Student: How does this starting minibinder sit on its target, a short-chain dehydrogenase/reductase?

Starting design: RDRDRDGDGDRDRDRDRDREEKIRKILEFLDEIKYFVENYFQVMKEKAQGKTDDVKNAEHEKQFYKQQYGLDLEDLIEIAKAFEEYKKSQ

Target: MSKTIFITGAGTGLGKGTALGLAKKGHHVIAAVEIMAQITSLREEAEAAGVNLEVIKLDITNKRDQELVADYDYDIFVANAAIGEGGPIAEIPVDRVRDIFETNVFSTLENAQIAAKKFVEKGRGKIIFLSSIAGIVGMPYLAAYASTKHAIEAIAKAMKAELEEFNVQVATINPGPYETGFNDRMFEEKWKWYDPKKNFTPEKSIGEMEQILDSQFDPDDMIAKMVEVVEADHHAFRTAYPQEAEDQMKQEEQKNWDARI

This is the structural model for those sequences.
């Protein structure tokens, strides 16, 4: 059955692939992209793929752009737009943490609240938050990003419980590290502020963490999983993928109960 | 020798980095105006051809530039033209 899906952050990476994949399945997709250049490029990709997308410009942090979330009609809202930030949490300038919270938490919640209100009025709908394995486990030098995804986990859990009485579904998708360029950009952010002459964290320790970029997963597999979950009428509240990332999340969370100082 | 120069070099590198970032931001802003103008007229052309009735997002973005920067469509068109001429001269 054809559905209408509103997806933010659809101009790149997993969001773009998911928007195109849903359109290929015959759904009506409202693909919200952050900058105007992405409208042009996404329309060209859709045309080349022989699919129809409705592409709009929407910066989720812009209150005026948030009006677009209210102005469209849809069955499923996918809160996918996010930015990355990194570096040693004990030294990162806190204003950079404020900035990523503005996008990944505050603005994400603002847009989701608009969708939730529309769905409560309709008596049906689904909100999917794109979280991460970083929303469940901690990793050195990624805590600015990870803390925003932990906040999203708490928000999603609460919203799921609150909206159940209105027949509105809430779920999360928790990707592992996929080779989309997002993680590369996230790991580069710390070099904009980190100074080995001022900061106590060794540059080598930070640099060695970037070796994760060499073992990233194929985005196509995650895109297929996201398309499956977004269009499904019934599925788990949390979808962590790939399976080995889910297993690792469970093990790491269990270790914290036993960890000692 | 290198220690004294490193101190001055660090301050000069910070100024150069800050200037480069400001220039990059301005160029990105001009690029966005260029893409807006292209999209706006493409959408209006498609509407005139009967290919779409939906001008909602294009009008929304036009109003953004007016409200945020005081730039009307005529201003944006002239900026886009000037930026294209600038790029050709580089």
């Amino acid at each position: 059955m054809s559905k209408t899906i509103f997806i933010t952050g659809a101009g790149t990476g997993l969001g773009k692939g998911t928007a195109l994949g849903l359109a290929k399945k015959g759904h009506h997709v409202i693909a919200a992209v952050e900058i105007m250049a992405q409208i042009t490029s996404l329309r060209e990709e859709a045309e080349a793929a022989g699919v129809n997308l409705e592409v709009i410009k929407l910066d989720i942090t812009n209150k005026r752009d948030q009006e677009l979330v209210a102005d469209y009609d849809y069955d499923i809202f996918v809160a996918n737009a996010a930015i990355g930030e990194g570096g040693p949490i004990a030294e990162i300038p806190v204003d950079r943490v404020r900035d990523i919270f503005e996008t990944n938490v505050f603005s994400t919640l603002e847009n989701a609240q608009i969708a939730a209100k529309k769905f409560v009025e309709k008596g049906r709908g689904k909100i999917i938050f794109l979280s991460s394995i970083a929303g469940i486990v901690g990793m050195p030098y990624l805590a600015a990003y990870a803390s925003t995804k932990h906040a999203i986990e708490a928000i999603a859990k609460a919203m799921k419980a609150e909206l159940e009485e209105f027949n509105v579904q809430v779920a999360t998708i928790n990707p592992g590290p996929y080779e989309t360029g997002f993680n590369d950009r996230m790991f580069e952010e710390k070099w904009k502020w980190y100074d080995p002459k001022k900061n106590f964290t060794p540059e080598k320790s930070i640099g060695e963490m970037e070796q994760i970029l060499d073992s990233q997963f194929d985005p196509d597999d995650m895109i297929a999983k996201m398309v499956e979950v977004v269009e499904a009428d019934h599925h788990a509240f949390r979808t962590a993928y790939p399976q080995e990332a889910e297993d690792q999340m469970k093990q790491e969370e269990q270790k914290n109960w036993d960890a000692r100082i | 020798r290198d220690r004294d120069r490193d101190g001055d070099g660090d301050r000069d590198r910070d100024r150069d980095r800050d200037r480069e970032e400001k220039i990059r931001k301005i160029l990105e802003f001009l690029d966005e105006i260029k893409y807006f103008v292209e999209n706006y007229f493409q959408v209006m052309k498609e509407k005139a051809q009967g290919k779409t009735d939906d001008v909602k997002n294009a009008e929304h973005e036009k109003q953004f530039y007016k409200q945020q920067y005081g730039l009307d469509l005529e201003d944006l068109i002239e900026i886009a033209k000037a930026f294209e001429e600038y790029k050709k001269s580089q």

Tutor: Every structure and outcome here is computed; none is measured. On the binder's first helix, Glu32, Tyr35, Phe36 and Asn39 gather around target Met36. On its second, Lys56, Asn57, His60, Glu61 and Phe64 face a patch that includes target Ile56, Lys57, Arg64, Leu68 and Tyr72. Each mutant is built on the incumbent, the best design so far, and compared with it.

Student: Binder Tyr35 rests against target Met36 and Ala37. In your view, is Y35G a gain or a loss for binding?

Tutor: A predicted loss, so the starting design stays. The mutant cannot be placed reliably on the target. Glycine removes the ring and tends to loosen helices, and either effect could matter.

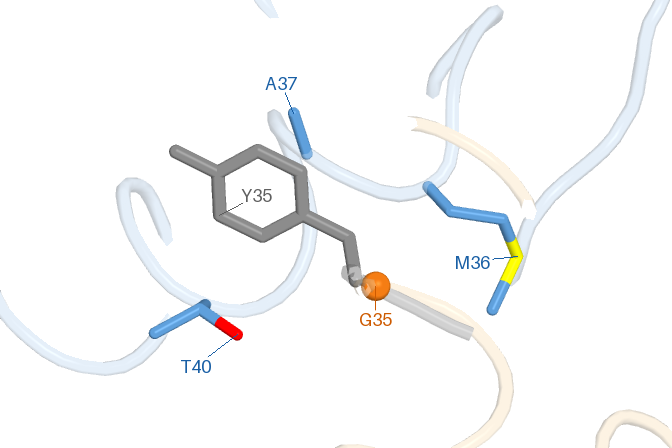
Y35G beside target Met36, Ala37 and Thr40, with the old side chain in gray, the replacement in orange and target residues in blue. Dashes in these pictures mark polar contacts in a single prediction; the text goes by what most predictions agree on, which may be fewer bonds.

Student: Asp54, in the binder's loop, lies near target Glu54. Gain, loss or no change from D54G?

Tutor: A large predicted gain, making this the incumbent. Gly54 forms a backbone hydrogen bond with target Glu54. Removing a negative charge probably eases repulsion, and glycine may let the loop fit more closely. Elsewhere, binder Glu46 gains a salt bridge to target Arg43, while binder Asp53 comes up against the like-charged Glu54. Binder Asn39 and His60 lose hydrogen bonds to target Arg43 and Asp65 respectively, and binder Glu61 leaves target Met36.

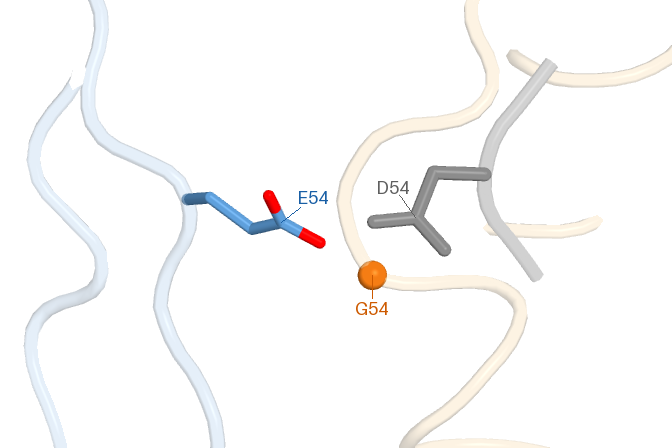
D54G beside target Glu54, with the old binder laid onto the new pose.

Student: Binder Tyr35 now touches target Thr40 as well as Met36 and Ala37. If I only want improved binding, does Y35V qualify?

Tutor: It doesn't; predicted binding falls sharply, and no dependable pose emerges. Valine is short and branches near the backbone, so it probably cannot cover the surface the ring does.

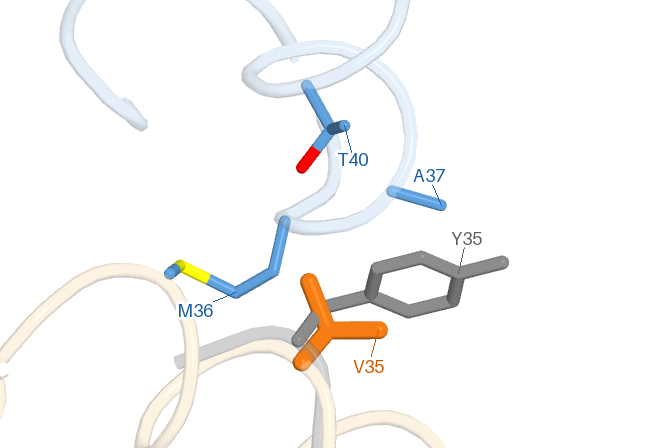
Y35V with target Met36, Ala37 and Thr40.

Student: Binder Gln68 has no lasting contact with the target. Does Q68E improve complementarity?

Tutor: No, modelled binding is essentially unchanged, and glutamine stays. Glutamate finds no regular partner either, which may be why the added charge matters so little.

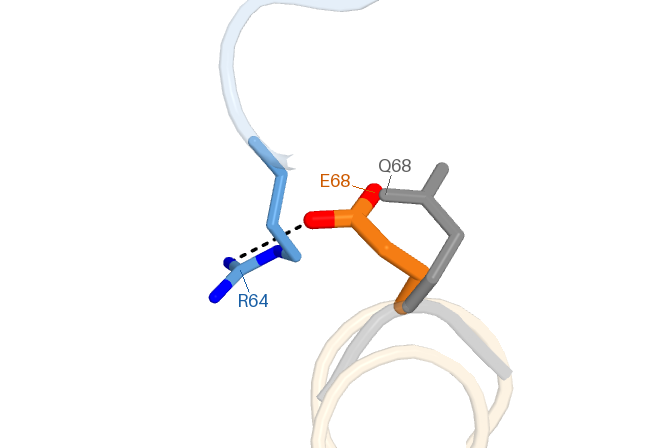
Q68E with target Arg64.

Student: Binder Gln67 hydrogen-bonds to target Arg64. Is the Q67D mutant going to bind worse?

Tutor: No, about equally in the prediction, so the incumbent stands. Asp67 makes a salt bridge with the same arginine. Charged groups give up favorable contact with water when they pair, so a bridge may be worth no more than the hydrogen bond it replaces.

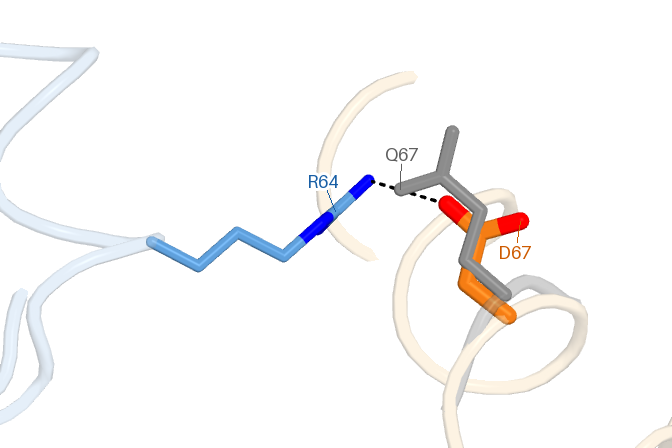
Q67D with target Arg64.

Student: Binder Asn57 touches target Ile56 and hydrogen-bonds to the backbone of target Lys57. Would you call N57Q a gain or a loss?

Tutor: Seemingly neither; it computes as a wash and is not kept. The longer glutamine touches target Ile56, Lys57 and Leu68, and binder Glu61 gains a salt bridge to that lysine. The backbone hydrogen bond disappears, however, perhaps cancelling those additions.

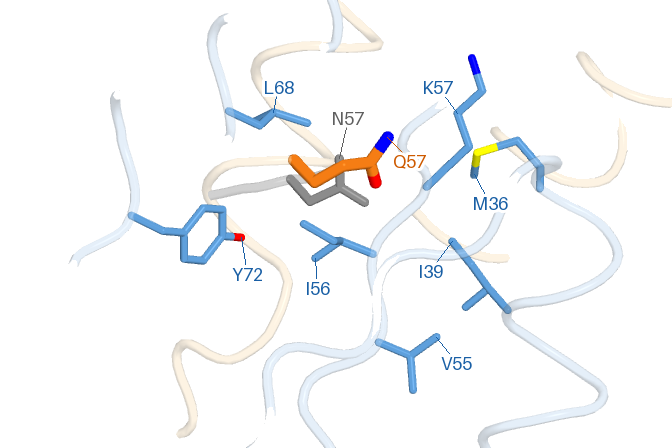
N57Q among target residues including Ile56, Lys57 and Leu68.

Student: Binder Glu32 lies against target Ile35 and Met36 and hydrogen-bonds to the latter's backbone. Gain, loss or no change from E32Y?

Tutor: A large predicted loss, with no trustworthy placement of the binder. A carboxylate is well suited to accepting a hydrogen bond from a backbone amide, and the bulky tyrosine probably cannot reproduce that geometry.

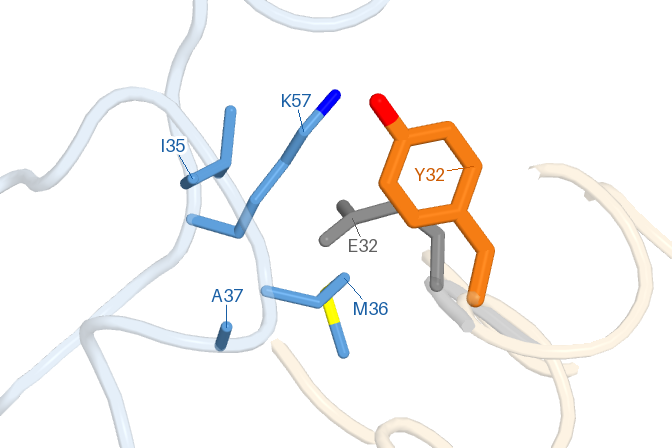
E32Y with target Ile35, Met36, Ala37 and Lys57.

Student: Binder Glu46 has that salt bridge to target Arg43. Does E46W qualify as an improvement?

Tutor: It doesn't; expected binding goes down, and glutamate stays. Trp46 leans on the arginine, and binder Asn39 regains its hydrogen bond to it. These contacts apparently fail to repay the lost charge pairing.

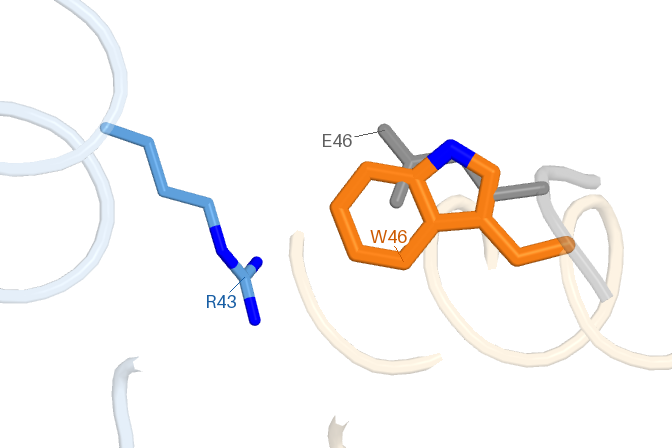
E46W with target Arg43.

Student: Binder Glu61 sits close to target Asp65. Does E61H improve complementarity at the interface?

Tutor: Yes, predicted binding improves greatly, and this mutant, which also carries D54G, becomes the incumbent. His61 nestles against target Met36 and Lys57 and hydrogen-bonds to the lysine's backbone. Binder Asn39 trades its packing against Met36 for hydrogen bonds to that residue's backbone and to target Thr40. The likely benefit combines relief from repulsion with a ring that can both pack and hydrogen-bond.

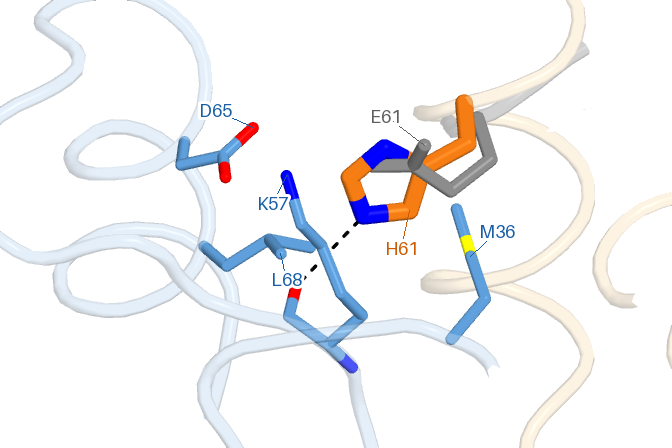
E61H with target Met36, Lys57, Asp65 and Leu68.

Student: Besides making those hydrogen bonds, binder Asn39 touches target Ile39. Will the N39V mutant bind worse?

Tutor: No, it is predicted to bind about equally, and the incumbent keeps asparagine. Valine retains the Ile39 contact without the hydrogen bonds. Either they contribute little, or a nonpolar side chain beside isoleucine makes up for them.

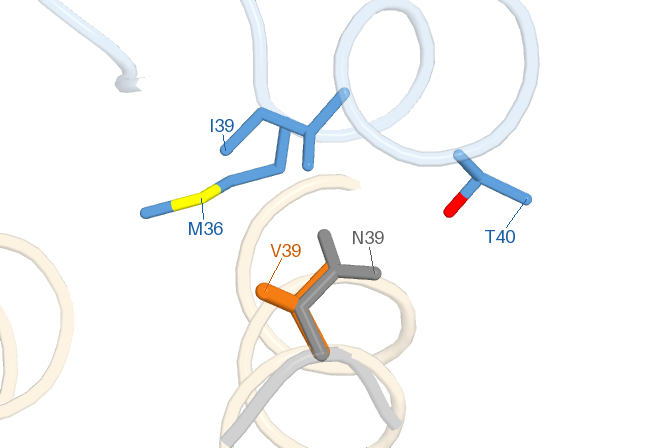
N39V with target Met36, Ile39 and Thr40.

Student: Binder Glu32 still meets target Ile35 and Met36, including the methionine's backbone. Do you see E32R as a gain or a loss?

Tutor: A heavy loss, as modelled. The mutant's position is too uncertain to assign contacts. Arginine reverses the charge and donates hydrogen bonds, so, like tyrosine, it is probably a poor substitute for a carboxylate facing the backbone.

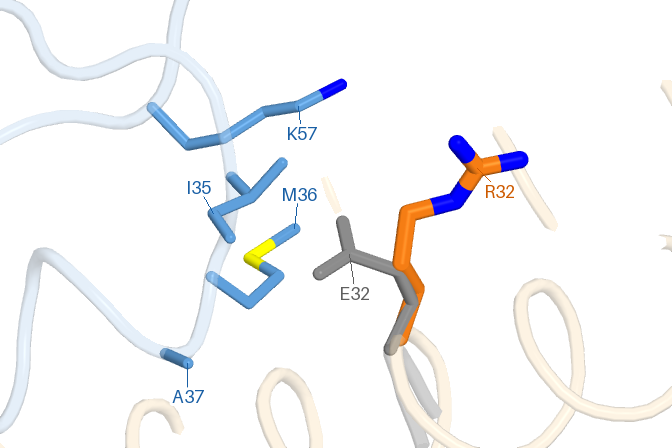
E32R laid onto the earlier design's pose, with target Ile35, Met36, Ala37 and Lys57.

Student: Binder Tyr35 still spans target Met36, Ala37 and Thr40. Gain, loss or no change from Y35L?

Tutor: A large computed loss. Leucine reaches Met36 and Ala37 but misses Thr40, and binder Asn39 loses its hydrogen bonds to target Met36 and Thr40. Hydrophobicity alone seems insufficient; the ring's breadth may help seat this part of the helix.

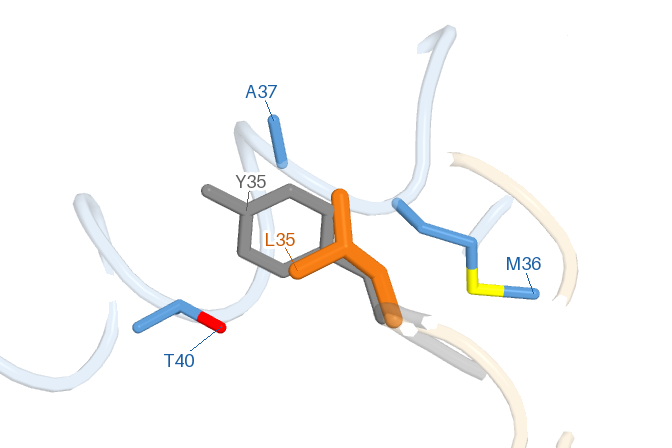
Y35L with target Met36, Ala37 and Thr40.

Student: Binder Phe64 lies along target Arg64. If I keep only replacements that improve binding, does F64E qualify?

Tutor: It doesn't; predicted binding is flat. Glu64 still touches the arginine and adds a hydrogen bond to target Asn62, but it brings negative charge near target Asp65. Those effects may offset each other.

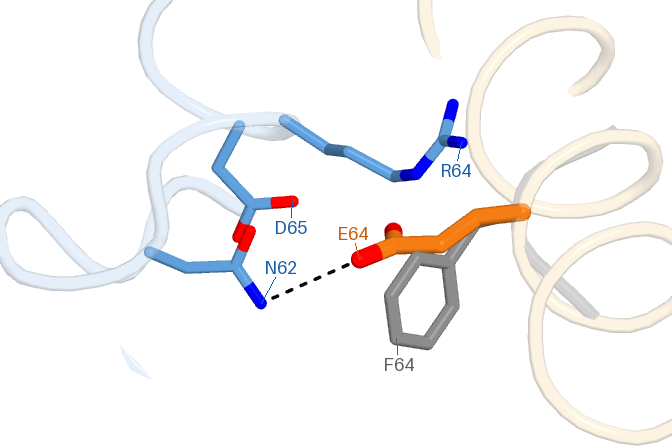
F64E with target Asn62, Arg64 and Asp65.

Student: With binder Phe64 still against target Arg64, does F64Y improve the fit?

Tutor: No, computed binding hardly changes, so phenylalanine stays. Tyrosine keeps the arginine contact and also hydrogen-bonds to target Asn62. Each residue tried here touches Arg64, and the extra bond appears to add little.

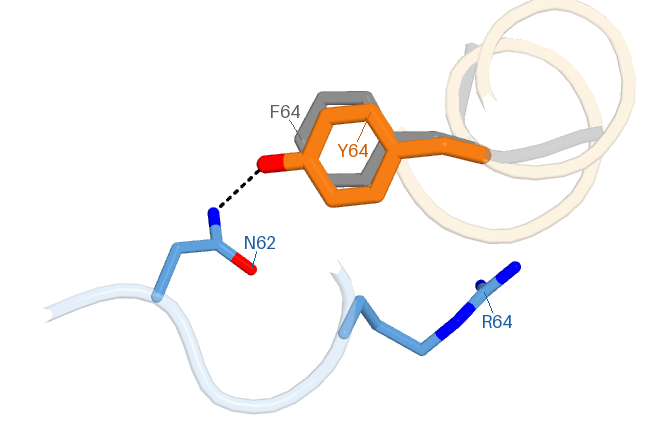
F64Y with target Asn62 and Arg64.

Student: Binder Ala48 makes no consistent contact with the target. Is A48K going to weaken binding?

Tutor: No, expected binding is about equal, and alanine remains. Lysine also finds no stable partner, presumably because this position lies outside the interface.

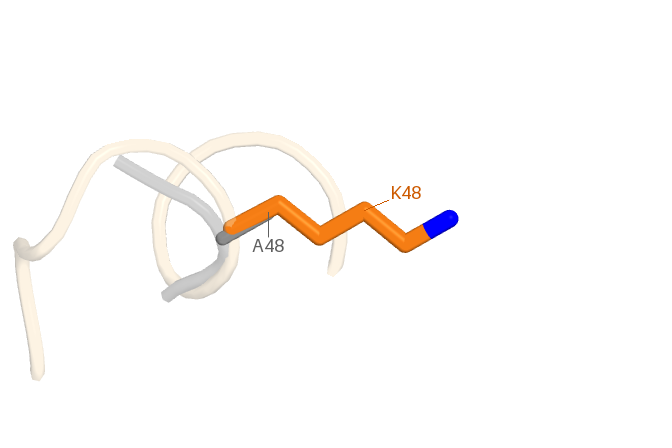
A48K, with no target residue near enough to be drawn.

Student: Returning to binder Tyr35, against target Met36, Ala37 and Thr40, would you judge Y35R a gain or a loss?

Tutor: A large loss in predicted binding, so tyrosine stays. Like leucine, arginine touches Met36 and Ala37 but misses Thr40, and the hydrogen bonds from binder Asn39 vanish. A long, flexible side chain apparently cannot stand in for the ring.

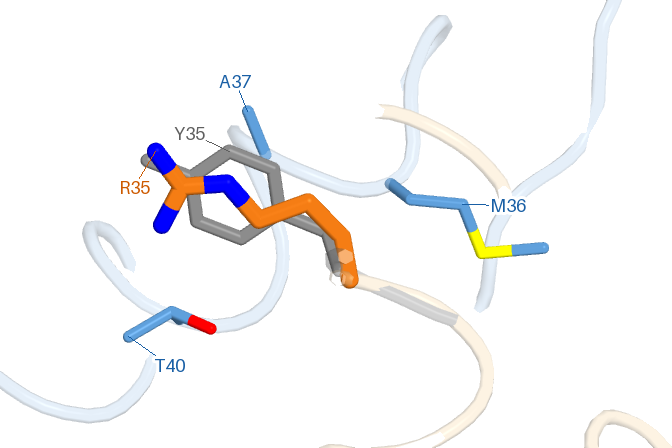
Y35R with target Met36, Ala37 and Thr40.

Student: Which design comes out best overall?

Tutor: The D54G/E61H mutant, which has a confidently modelled interface and is predicted to bind far better than the start.

Final design: RDRDRDGDGDRDRDRDRDREEKIRKILEFLDEIKYFVENYFQVMKEKAQGKTDGVKNAEHHKQFYKQQYGLDLEDLIEIAKAFEEYKKSQ

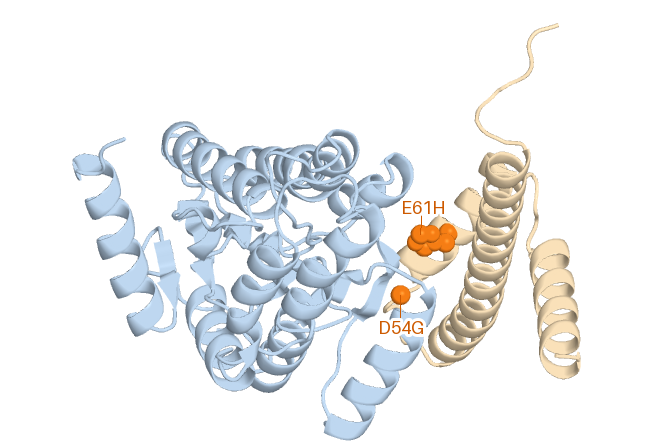
The whole final complex, with the target in pale blue, the binder in pale orange and the D54G/E61H replacements as orange spheres.

Student: What does this target want from a binder?

Tutor: The predictions favor an interface built around target Met36. On the binder's first helix, that means glutamate at 32 to hydrogen-bond to the target backbone and tyrosine at 35 to cover target Met36, Ala37 and Thr40. Every replacement tried at either position fares worse, although no other aromatic residue is tested at 35. Glutamate at binder position 46 suits target Arg43 better than tryptophan does.

They also favor avoiding acidic side chains at binder positions 54 and 61, near target Glu54 and Asp65. Glycine suits the loop at 54, and histidine at 61 fits against target Met36 and Lys57. Binder Phe36, Lys56 and His60 contact the target too, but their importance is untested. Binder positions 39, 48, 57, 64, 67 and 68 tolerate the replacements tried without benefiting, so an added hydrogen bond or salt bridge alone is no reason to expect tighter binding.